# Designing a minibinder for nuclear transport factor 2

The target is nuclear transport factor 2 from Bdelloidea: MSDFKAIGKAFIDFYYNKFDTGPRDGVAALYEPVNGMMNFNNSDFAKGAQQIAEKLRSLTFQTISHTVSTMDIQPTYDNCILIVVTGALKADNDPPMQFTETFLLRCINNSWLVINNVFRLILHG

The starting binder is a 64-residue minibinder: MTPEERERYFEEVAEDPEAGRELLEDLADAYMTAQKEGASPETQDRAEGLFLAFLSVLGPRMQQ

Predicted structure:
């Protein structure tokens, strides 16, 4: 019954490790390649692996680290997994900033892929 | 262990939710350790592939 929590947590740990330690545009391969969508601190989304990779390459920070504070994982209709993360993002020498990030995962052709992602820094007015 | 033997082993472990969770964590740790210790690219790719393969085996079991 609870395999969705283990799957979700393992996927998130893998995603952030790949984002933080390798060329971050490599995580684009974890997205559904045609229709996967990513908002990266912006109301406009990148769609498909190519646009997502291009968006990730355009980000200007040199080093980045995600620290997860909370992770909520729910199974959804159509065998998807909804994941909401809160945590701290450390970019370059800047002070850590709080963030929230939402993932919708689906197992497609025996691969777990992101079909929706929304990332936001939590800012004060 | 052959690829066929590994797949059967993964399927058997996945039958038990606790054992499946433990193996998933172990495979994730092996991948992260290989990366952290600077193992060869081939070793890192193999560790990543094992992790992703087992993660996909768990997908069907979520449909309970």
């Amino acid at each position: 019954m609870s395999d969705f929590k283990a799957i979700g947590k393992a996927f998130i740990d893998f995603y952030y490790n790949k984002f933080d330690t390798g060329p971050r545009d490599g995580v684009a391969a974890l997205y559904e390649p045609v229709n996967g969508m990513m908002n990266f601190n912006n109301s406009d989304f990148a769609k498909g692996a190519q646009q997502i990779a291009e968006k990730l390459r355009s980000l200007t920070f040199q080093t980045i680290s995600h620290t997860v504070s909370t992770m909520d994982i729910q199974p959804t209709y159509d065998n998807c997994i909804l994941i909401v993360v809160t945590g701290a993002l450390k970019a370059d020498n800047d002070p850590p900033m709080q963030f929230t990030e939402t993932f919708l995962l689906r197992c497609i052709n025996n691969s777990w892929l992101v079909i929706n992602n929304v990332f936001r820094l939590i800012l004060h007015g | 262990m052959t690829p066929e033997e590994r797949e059967r082993y993964f399927e058997e472990v996945a039958e038990d939710p606790e054992a499946g969770r433990e193996l998933l964590e172990d495979l994730a740790d092996a991948y992260m350790t290989a990366q952290k210790e600077g193992a060869s690219p081939e070793t890192q790719d193999r560790a990543e592939g094992l992790f992703l393969a087992f993660l996909s085996v768990l997908g069907p079991r979520m449909q309970q």

All structures and binding effects here come from computation, not from measurement.

## Step 1: L58→Y

Problem: Assess whether L58→Y damages binding to the target.

Solution: It doesn't; predicted binding is stable. The change puts an aromatic ring in the binder's third helix, but neither version can be placed reliably on the target. The template, meaning the best design so far, remains the starting sequence.

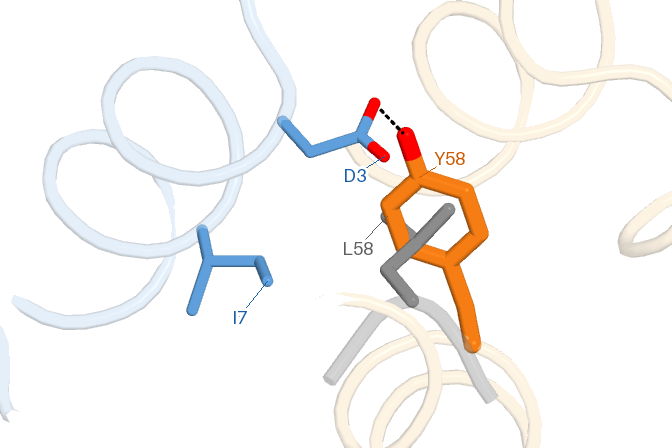
L58→Y near target D3 and I7, with the old side chain gray, the new one orange and target residues blue. These views use one predicted model apiece and draw its polar contacts as dashes; the text goes by what most predictions agree on, which may be fewer bonds.

## Step 2: E48→V

Problem: What's the likely effect of E48→V?

Solution: A predicted loss in binding. Valine removes a negative charge from the third helix and is less suited to helices than glutamate. With both poses uncertain, contacts cannot explain the loss. E48 stays.

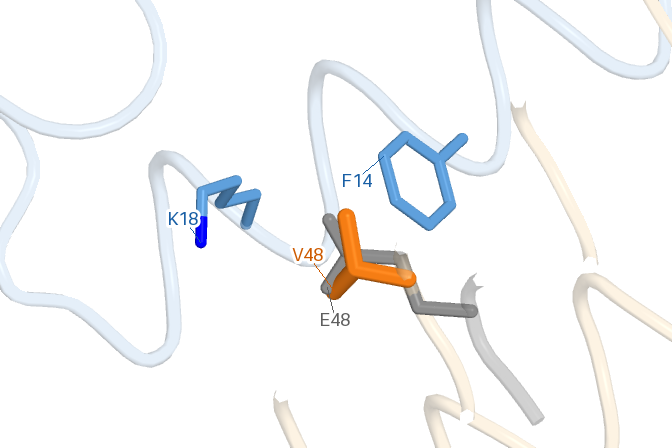
E48→V near target F14 and K18.

## Step 3: L55→G

Problem: Should L55→G be avoided?

Solution: Yes, predicted binding drops. Glycine removes a hydrophobic side chain and may loosen the third helix, though neither design docks convincingly enough to confirm a cause. The template keeps L55.

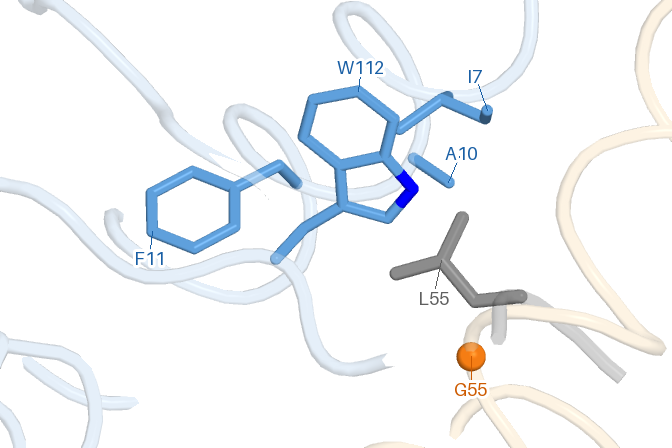
L55→G with target I7, A10, F11 and W112.

## Step 4: E48→M

Problem: Does E48→M make this a better binder?

Solution: No, a worse one by prediction, still without a settled pose. Methionine suits helices, so the lost charge, common to this change and valine, is the more plausible cause. The change is dropped.

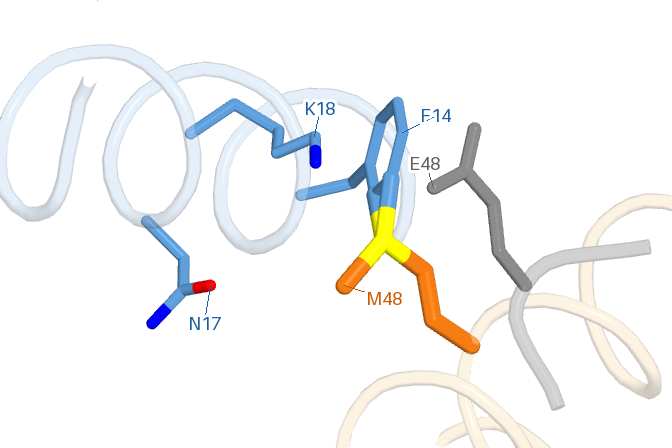
E48→M near target F14, N17 and K18.

## Step 5: R61→Y

Problem: How would R61→Y change the binder's engagement with the target?

Solution: It weakens modelled engagement. A ring replaces a flexible, positive side chain late in the third helix, but there are no trustworthy contacts to say why that hurts. R61 remains.

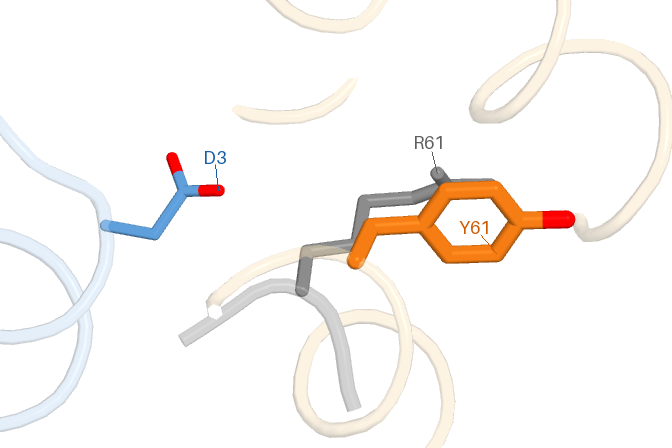
R61→Y shown with target D3.

## Step 6: Q64→I

Problem: Assess whether Q64→I harms binding.

Solution: It doesn't; computed binding holds about level. The template has no reliable pose, whereas the variant rests its new isoleucine, in the loop ending the chain, against target T76 and Y77. That contact brings no clear advantage, so Q64 stays.

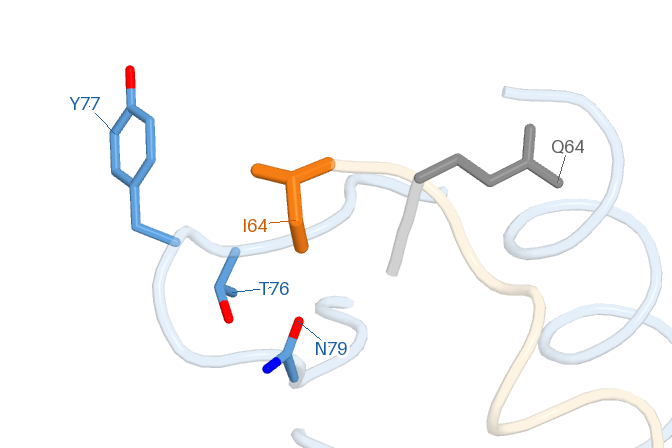
Q64→I with target T76, Y77 and N79, the old binder overlaid on the new pose.

## Step 7: G59→Y

Problem: What is G59→Y likely to do?

Solution: It is predicted to weaken binding. A bulky ring may not fit where the third helix had no side chain, but with neither pose resolved, that is a guess. The template keeps G59.

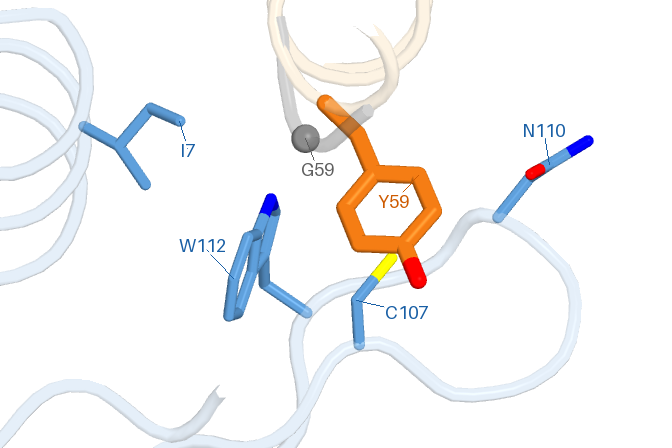
G59→Y with target I7, C107, N110 and W112.

## Step 8: A28→L

Problem: Should A28→L be avoided?

Solution: No, it greatly boosts predicted binding. With alanine at this position in its second helix, the binder has no dependable placement. With leucine it settles onto a target helix, L28 lying against A10 and F14. The longer hydrophobic side chain probably covers a nonpolar patch that alanine cannot reach across. This design becomes the template.

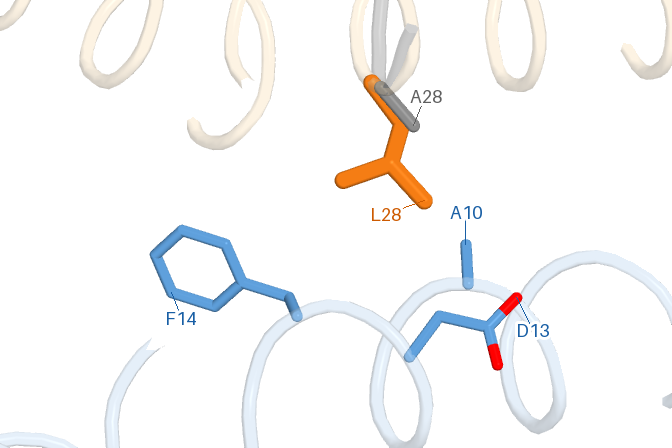
A28→L beside target A10, D13 and F14.

## Step 9: E48→Y

Problem: Does E48→Y make for a better binder?

Solution: No, the prediction is for a far worse one. In the template, E48 leans on target F14 and forms a salt bridge with target K18. Tyrosine cannot supply that charge pairing, and the pose becomes uncertain. Valine and methionine also lost ground here, suggesting that the negative charge matters. E48 is retained.

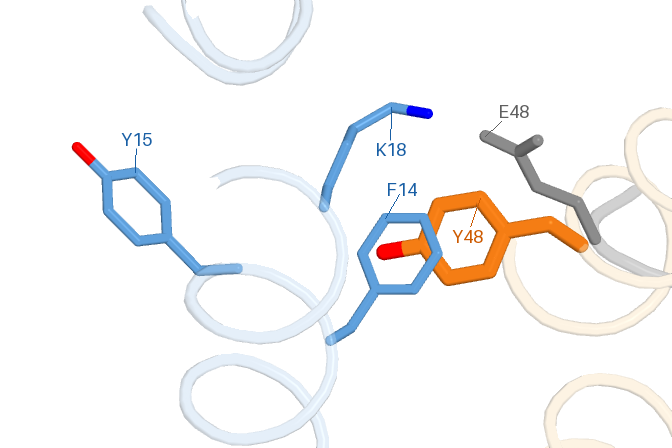
E48→Y with target F14, Y15 and K18, the variant overlaid on the earlier design's pose.

## Step 10: F51→R

Problem: How would F51→R alter engagement with the target?

Solution: It sharply weakens modelled engagement. From the third helix, binder F51 presses on target A10 and F14, the same patch that binder L28 covers. With arginine, no reliable pose remains, probably because burying a charge on this nonpolar surface is costly. F51 stays.

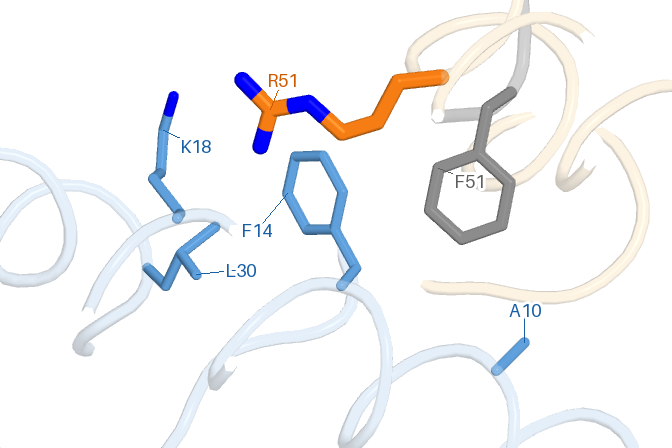
F51→R with target A10, F14, K18 and L30, the variant superimposed on the earlier design's pose.

## Step 11: Q35→R

Problem: Assess whether Q35→R damages binding.

Solution: It doesn't; predicted binding improves. Q35, in the binder's second helix, hydrogen-bonds to target N17 and T21 and rests against T21. Arginine keeps only the T21 hydrogen bond but adds one to the backbone of target G22, in the loop beyond the helix. Its length and hydrogen-bond donors seem to suit this edge.

Elsewhere, binder Y31 gains contact with target N17, while binder Q63 loses a hydrogen bond to target N79. R35 joins the template.

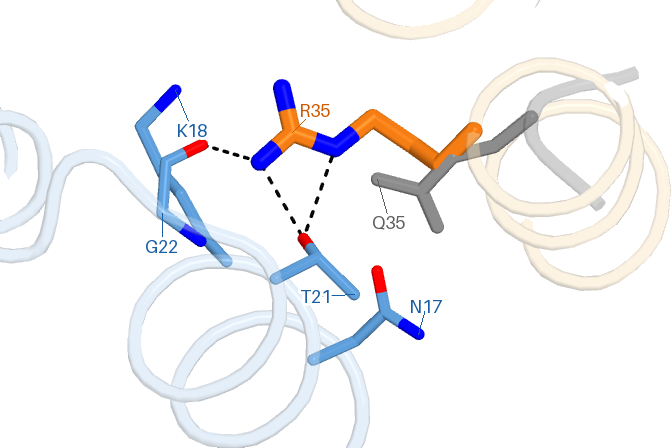
Q35→R with target N17, K18, T21 and G22.

## Step 12: F51→I

Problem: What's the likely effect of F51→I?

Solution: A large loss in predicted binding. Isoleucine still touches target F14 but misses A10, and binder L55 loses its packing against target W112. A new hydrogen bond from binder R35 to the backbone of target K18 does not compensate. Since both arginine and isoleucine fare badly, the position seems to need the ring's size and shape as well as hydrophobicity. F51 is kept.

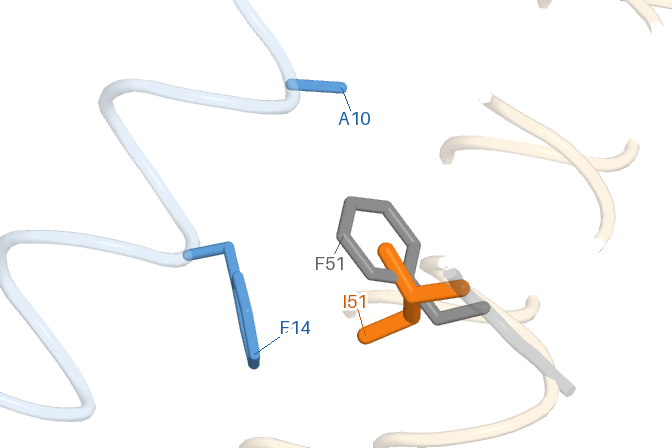
F51→I beside target A10 and F14.

## Step 13: R35→E

Problem: Should R35→E be avoided?

Solution: Yes, computed binding falls steeply. Glutamate hydrogen-bonds to target N17 and T21, as glutamine did, but gives up the G22 backbone bond, and binder Y31 leaves target N17. The glutamine design had neither of those contacts, so the negative charge may add a penalty, perhaps from the backbone oxygens at the helix end. R35 stays.

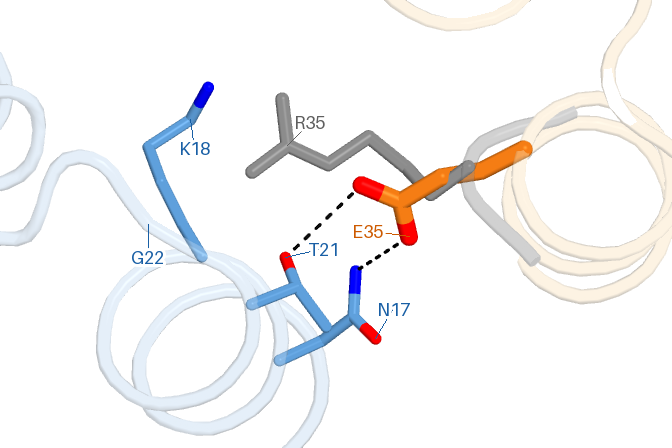
R35→E with target N17, K18, T21 and G22.

## Step 14: L55→Y

Problem: Does L55→Y make this a better binder?

Solution: No, a much worse one in the model. L55 sits against target I7 and W112, with a backbone hydrogen bond to W112. Tyrosine touches both, reaches target F11 and hydrogen-bonds to the W112 backbone.

Its neighbours shift, however. Binder S56 loses its packing and hydrogen bond at target N110, binder M32 leaves target D13, and binder R35 nears the like-charged target K18. Binder Y31 gains a hydrogen bond to target N17 and binder P60 touches target N110, but the ring probably disturbs the overall fit. With glycine also worse, a midsized side chain seems preferable. L55 remains.

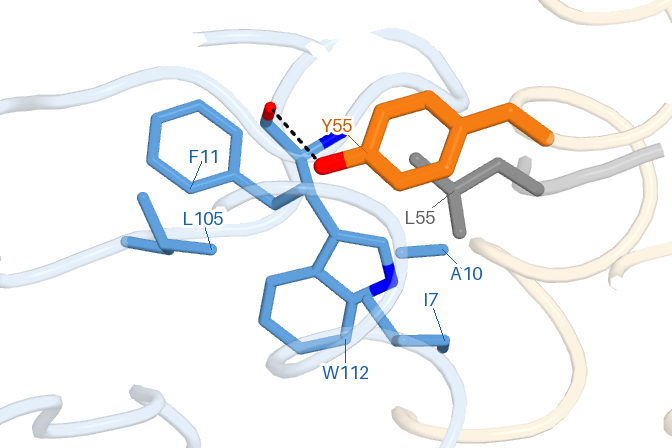
L55→Y among target I7, A10, F11, L105 and W112.

## Step 15: P60→Q

Problem: How would P60→Q change engagement with the target?

Solution: It strengthens predicted engagement. P60, in the third helix, makes no lasting target contact. Glutamine lies against N110, in a target loop, and hydrogen-bonds to it. The pairing of two amides probably helps, and removing proline may also ease the helix.

The gain comes even though binder Y31, M32 and Q63 lose packing against target N17, D13 and N79, respectively. The template takes on Q60.

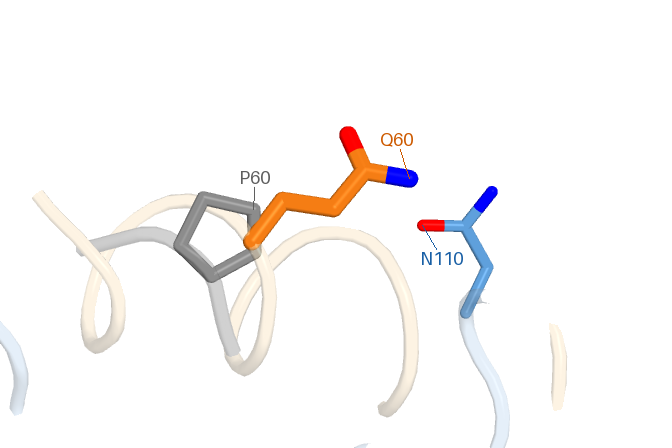
P60→Q beside target N110.

## Step 16: L58→A

Problem: Assess whether L58→A is harmful to binding.

Solution: It isn't; expected binding is essentially unchanged. L58 rests on target I7, which alanine only grazes. That contact apparently contributes little, perhaps because binder L55 also covers I7. With nothing gained, the template keeps L58.

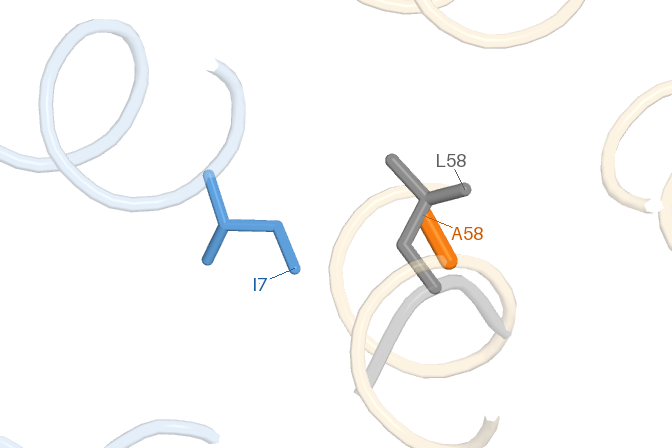
L58→A beside target I7.

## Step 17: F54→M

Problem: What is the likely result of F54→M?

Solution: No real change in computed binding. Neither side chain at this third-helix position holds a contact with the target, which may explain the tolerance. Binder Q63 picks up target C107, while binder L24 lets go of target A6. F54 stays.

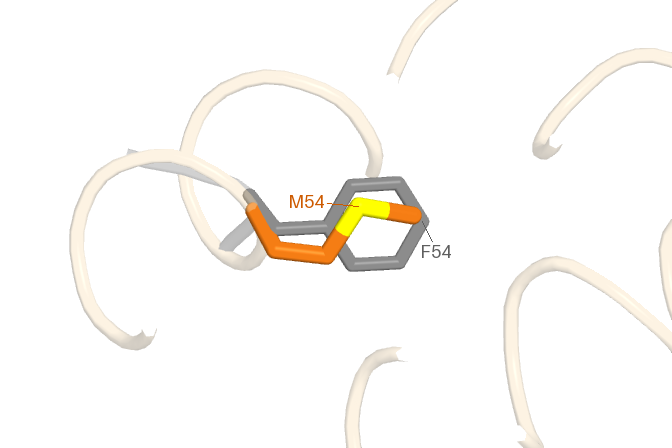
F54→M, with no target residue near enough to draw.

## Step 18: L58→K

Problem: Is L58→K a change to avoid?

Solution: Yes, predicted binding drops. Lysine still touches target I7 and adds packing and a salt bridge with target D3, so the contacts alone don't explain the loss. Alanine was tolerated, as was tyrosine in the starting design, which points to the charge. An exposed salt bridge may not repay the cost of placing it beside nonpolar I7. L58 is retained.

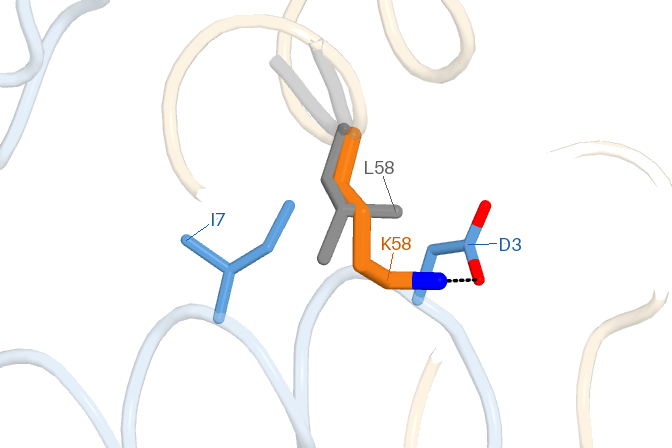
L58→K with target D3 and I7.

## What this target wants

The best design carries A28→L/Q35→R/P60→Q: MTPEERERYFEEVAEDPEAGRELLEDLLDAYMTARKEGASPETQDRAEGLFLAFLSVLGQRMQQ

It is predicted to bind far better than the starting design, and its modelled interface is confident.

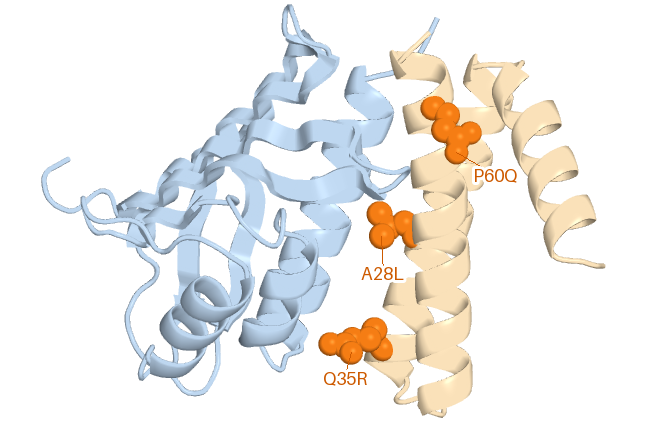
The final complex, with the target pale blue, the binder pale orange and side chains that differ from the start as orange spheres.

The predictions favor a closely fitted hydrophobic center. Target A10 and F14 are best served by leucine at binder position 28 and phenylalanine at 51, with binder L24, Y31 and L52 extending the coverage. Target I7 and W112 favor leucine at binder position 55. Binder M62, never varied, adds packing against target F4, I81 and W112.

Around that center, the predictions favor specific polar partners on the binder: glutamate at 48 for target K18, arginine at 35 for target T21 and the G22 backbone, and glutamine at 60 alongside S56 for target N110. Binder position 54 tolerates methionine, and 58 tolerates alanine.

On the binder, the predictions argue against removing the charge at 48, replacing the ring at 51, putting glycine or tyrosine at 55, an acid at 35 or lysine at 58. Tyrosine at 59 or 61 also fares worse, though only the starting design was tested. An added contact is no guarantee of better predicted binding, especially when it disturbs its neighbours.